Student: The target is an HMA domain-containing protein from unclassified Elusimicrobiota: MLGGMNLTALALFACLAAPVGAAPDVKDYAKLPPGRYSIEIQGMLSTICARAISAQWSTIPEVEKAAVDFDKGLAVVTIRIDKTLKVSVLRKALKQAERTANLGATYDLRDIHYLPYL

The starting minibinder is: SDEITEEMLAKFRGMSIRQQLDYLALRQGLDPEEIDEDDENSPAQQLFMRVMARMREVDRERAAREARRAA

Tutor: Every structure and effect discussed here is a computer prediction, not a measurement.

Student: Is binding to the target preserved in the L26T/M52Y mutant?

Tutor: No, predicted binding is reduced. Binder M52, on helix 3, rests against target P33 and Y114, while binder L26 makes no lasting contact. The mutant cannot be placed reliably on the target, so contacts cannot tell us which edit is responsible.

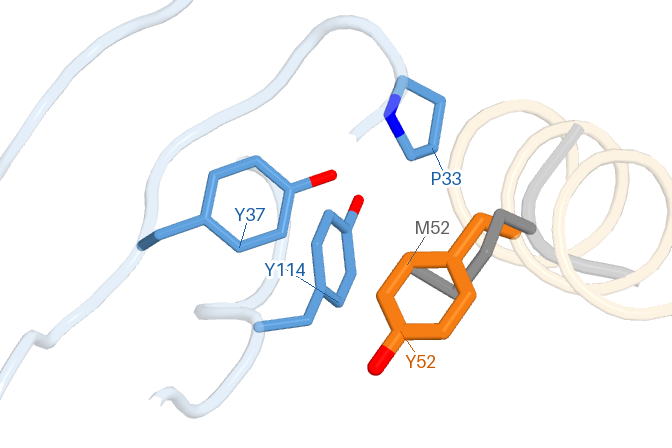
M52Y is overlaid on the earlier pose, with the old side chain gray, the new one orange, and target P33, Y37 and Y114 blue. Dashes in these pictures mark polar contacts in a single prediction; some don't hold up in repeat predictions, and the text doesn't count them.

Student: S16T/E40D would impair recognition of the target. True?

Tutor: Not true; recognition is predicted to improve, making this the best design so far. Both edits lie in binder loops. Threonine's extra methyl may help, since it meets target D111 as well as H113. The shorter aspartate gives up a salt bridge to target K86 but adds a backbone hydrogen bond with K31. Either edit could account for the gain.

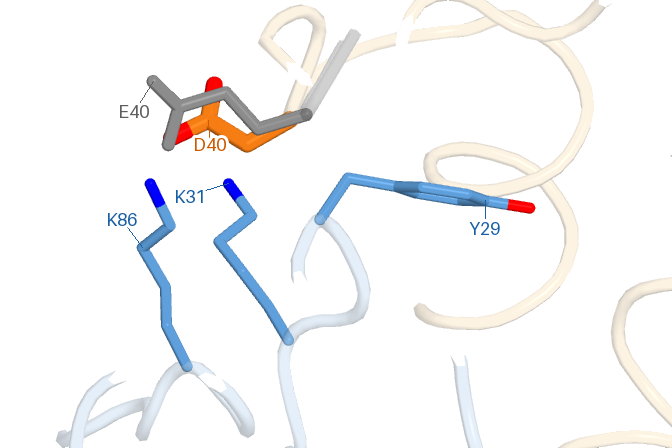
E40D is shown with target Y29, K31 and K86.

Student: How would you rate T16S/Q45K for binding?

Tutor: Harmful, most likely, by the prediction. Serine loses target D111. On helix 3, lysine trades glutamine's hydrogen bond to the target K31 backbone for contact with Y29, and binder D40 also lets go of target K31. That lost grip may matter.

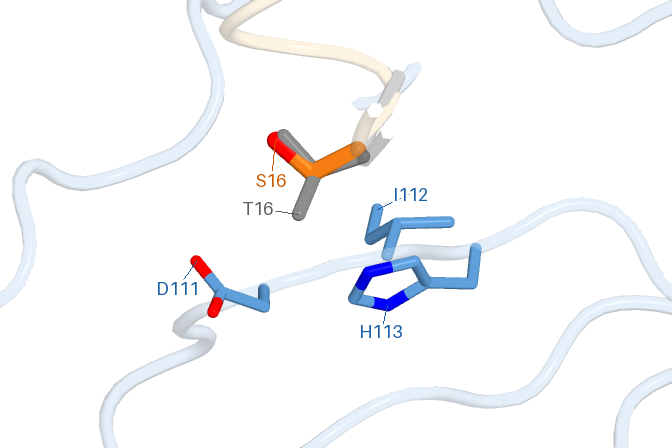
T16S is shown with target D111, I112 and H113.

Student: Does I35L/R56Q preserve binding?

Tutor: Yes, predicted binding is essentially preserved, though the edits are not kept. The loop leucine only grazes target Y29, where isoleucine sat snugly. On helix 3, arginine's packing against target P34 gives way to glutamine's hydrogen bonds with that residue's backbone and with Y114. Loss and gain may cancel.

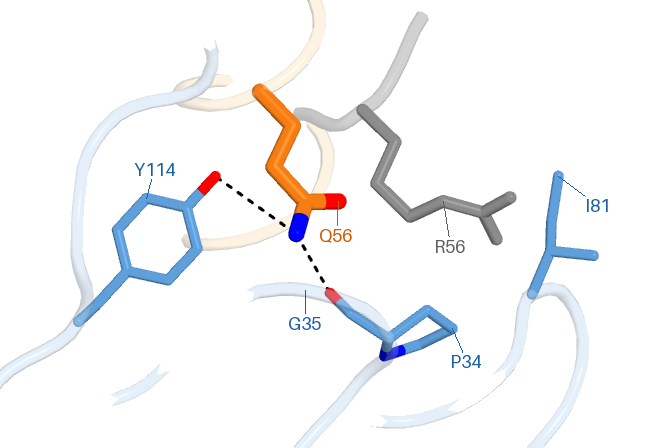
R56Q is shown with target P34, G35, I81 and Y114.

Student: L21R/R62I would impair recognition. True?

Tutor: True, predicted recognition is impaired. Binder L21, on helix 2, covers the small target A30. The long, charged arginine contacts target Y29 instead, and neighbouring contacts with target D25, V26 and K27 disappear. Isoleucine at binder position 62 also drops a faint touch on target Y117.

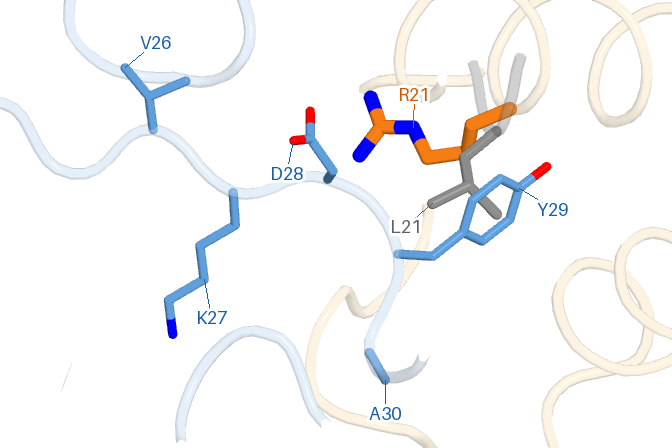
L21R is shown with target V26 through A30.

Student: Rate L21R/D59R as a change to binding.

Tutor: Very harmful, the prediction suggests. Beforehand, binder L21 meets target A30, and binder D59 skims target Y114 and P116. The mutant has no reliable placement. Both L21R mutants fare poorly, which casts suspicion on that edit, although it never appears alone.

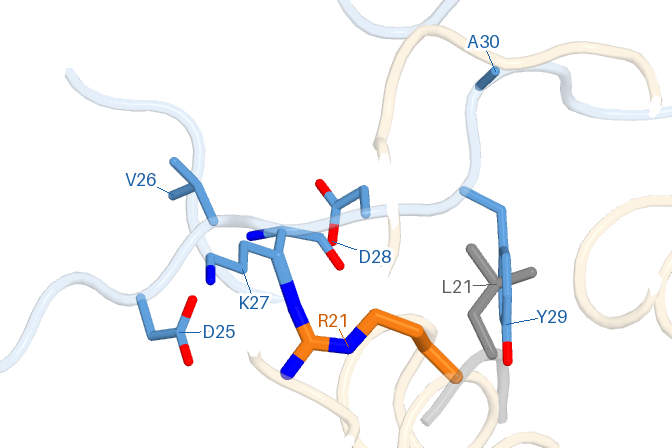
L21R is shown with target D25 through A30.

Student: Is binding preserved with R13V/L21M?

Tutor: No, it is predicted to fall. Valine, on helix 1, makes firmer contact with target P116 than arginine does. But methionine shifts from target A30 to Y29, and binder I17 and R18 both lose target V26. Leucine's branched shape may matter here, beyond its hydrophobicity.

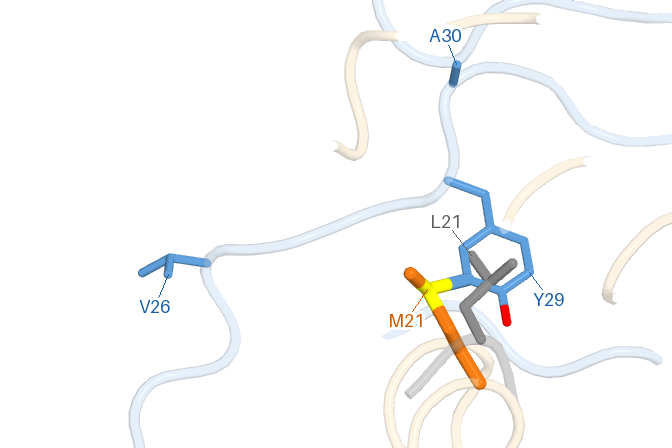
L21M is shown with target V26, Y29 and A30.

Student: D36Q/E37K would impair recognition. True?

Tutor: Not true; predicted recognition stays steady, and the best design so far stands. Both loop positions only brush target Y29 before and after, with glutamine also grazing target K27, which may explain why their charges matter little. Binder I17 loses target V26 here too, so that loss need not be costly.

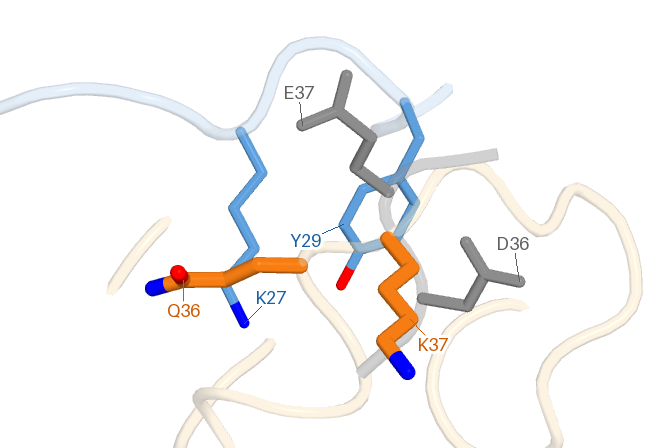
D36Q/E37K is shown near target K27 and Y29, with the old binder overlaid on the new pose.

Student: How does R13Y/R18D rate?

Tutor: Most likely harmful to predicted binding. Tyrosine settles against target Y114 and P116. On helix 2, aspartate replaces arginine's hydrogen bond to the target D25 backbone with bonds to the V26 and K27 backbones. Binder P32 and E33 lose their links to target K27. A negative charge near the target's acidic D25 may also be unwelcome.

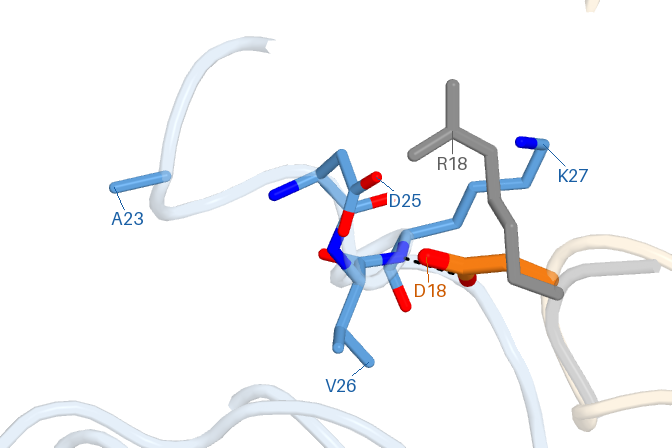
R18D is shown with target A23, D25, V26 and K27.

Student: Does the E37D/M49H mutant preserve binding?

Tutor: No, computed binding is reduced. Aspartate gains a salt bridge to target K27 and a backbone hydrogen bond with Y29. Histidine, on helix 3, keeps methionine's contact with target P33 and adds K31 and T84. Yet binder I17 and R18 both slip off target V26, so the local gains may come at the expense of helix 2's fit.

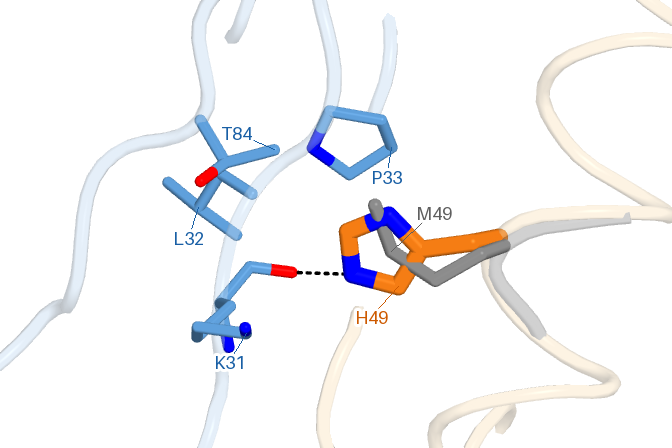
M49H is shown near target K31, L32, P33 and T84, with the old binder overlaid on the new pose.

Student: G14P/D36T would impair recognition. True?

Tutor: Not true; modelled recognition improves, and this becomes the best design so far. Proline adds just a light touch on target H113, and threonine loses one on target Y29. Binder D22 takes over from E33 in the salt bridge to target K27. These contacts explain little, though replacing flexible glycine with proline may steady the loop before helix 2.

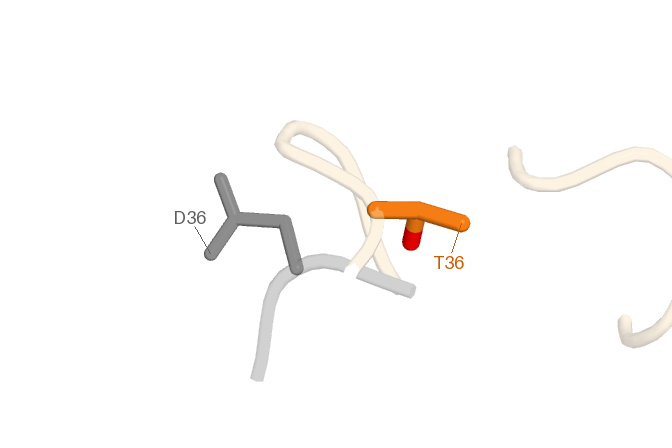
D36T is shown with no target residue close enough to draw.

Student: Rate T16I/Q45N for binding.

Tutor: Most likely very harmful, according to the prediction. Binder T16 lies against target D111 and H113, and binder Q45 hydrogen-bonds to the target K31 backbone. The mutant's position is uncertain, but isoleucine lacks threonine's hydroxyl, and asparagine may be too short to make glutamine's bond.

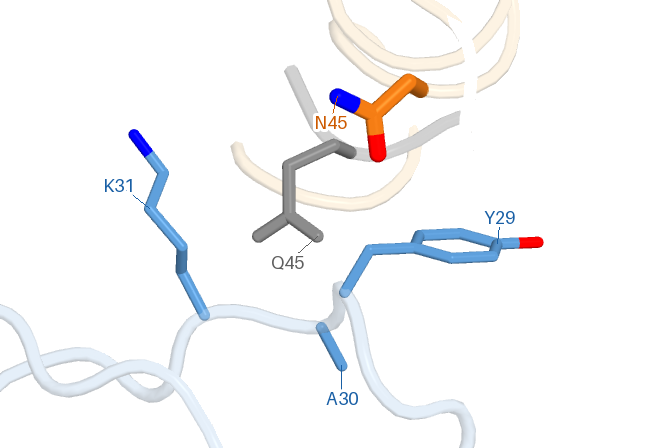
Q45N is overlaid on the earlier pose beside target Y29, A30 and K31.

Student: Is binding preserved in R18E/M52R?

Tutor: No, predicted binding drops sharply, and no dependable arrangement emerges. Judging from the old contacts, glutamate would bring negative charge near target D25, while arginine would put a charge where methionine covers the rings of target P33 and Y114. Either could hurt.

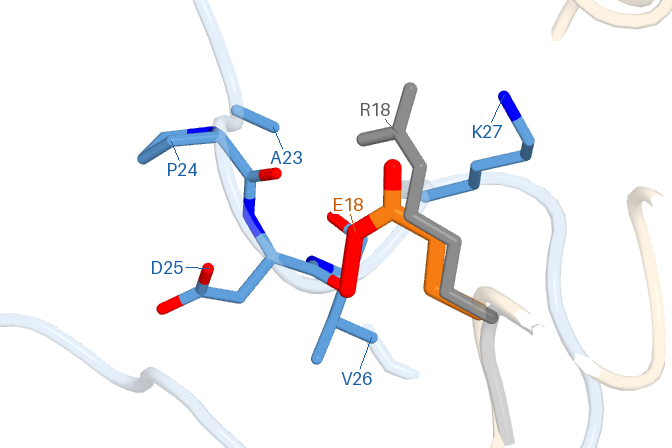
R18E is shown with target A23 through K27.

Student: M52H/A63V would impair recognition. True?

Tutor: Not true; recognition is expected to improve, giving a new best design so far. Histidine keeps methionine's contacts with target P33 and Y114, and its compact ring may fit there better than tyrosine or arginine. Further along helix 3, valine just reaches target Y117, where alanine has no lasting contact. Binder M49 also gains target T84. Neither edit can be credited alone.

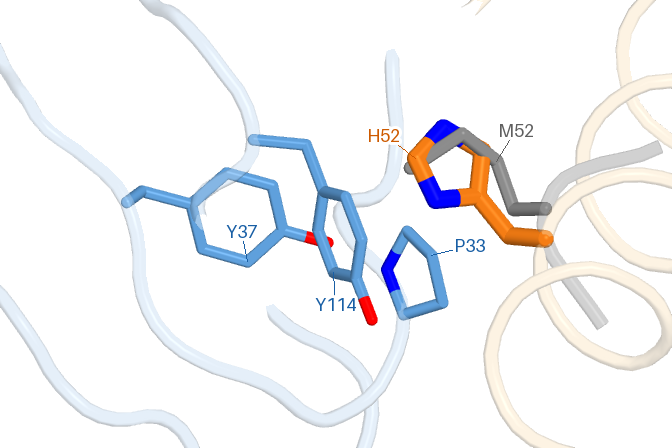
M52H is shown with target P33, Y37 and Y114.

Student: How would you rate E6P/Q20N?

Tutor: Harmful to computed binding, most likely. Neither position holds on to the target before or after, so contacts do not explain it. Proline and asparagine are both poor helix formers and may unsettle helices 1 and 2.

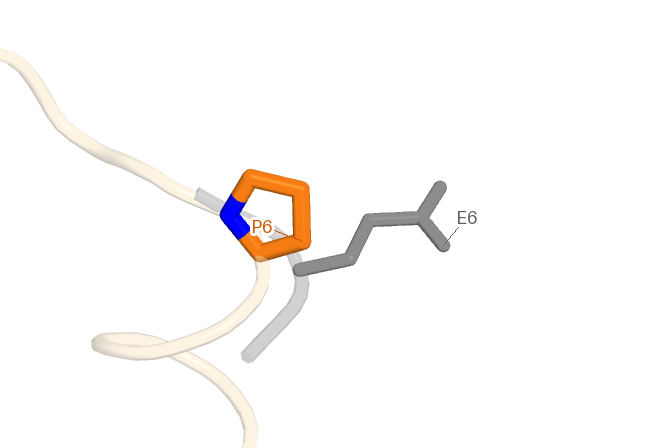
E6P is shown with no target residue close enough to draw.

Student: Does V63N/R69A preserve binding?

Tutor: Yes, predicted binding is essentially unchanged, and the edits are not kept. Asparagine turns valine's light touch into a hydrogen bond with the target Y117 backbone, while binder position 69 stays out of contact. A bond at the interface's edge may offer little over bonding to water.

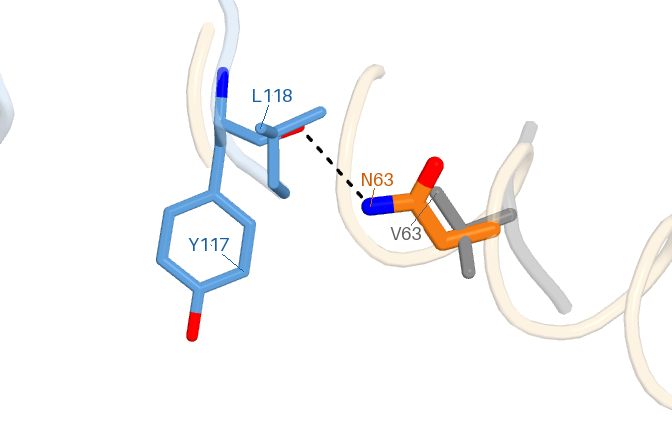
V63N is shown with target Y117 and L118.

Student: Which design is best overall?

Tutor: The one carrying G14P/S16T/D36T/E40D/M52H/A63V. Its interface is confidently modelled, and its predicted binding is far better than the starting design's: SDEITEEMLAKFRPMTIRQQLDYLALRQGLDPEEITEDDDNSPAQQLFMRVHARMREVDRERVAREARRAA

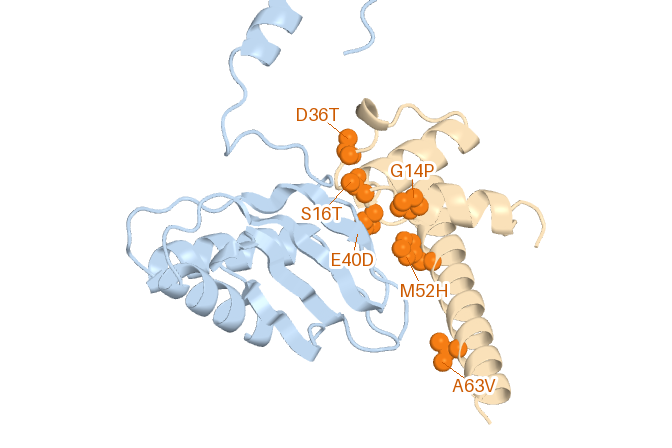
The final complex is shown with the target pale blue, the binder pale orange, and side chains that differ from the start as orange spheres.

Student: What does this target want from a binder?

Tutor: The predictions favor hydrophobic contacts framed by hydrogen bonds to the target's backbone. On helix 2, binder I17, never edited, nestles among target V26, L32, Y37 and I112 and pairs backbones with I112. Beside it, the favored residues are threonine at 16 against target D111 and H113, arginine at 18 by target D25 and V26, and leucine at 21 over target A30.

Binder D40 and Q45 hold target K31, with the aspartate also bridging to target K86 in the final model. On helix 3, binder F48, M49, H52 and M55 cover the patch formed by target P33 and Y114, which appears to suit nonpolar side chains and compact rings.

Because the edits come in pairs, the cautions are inferences. The predictions disfavor acids at binder position 18, longer side chains at 21, lysine or asparagine at 45, tyrosine or arginine at 52, and helix-weakening edits even away from the interface. They favor keeping helix 2 seated over collecting extra contacts elsewhere.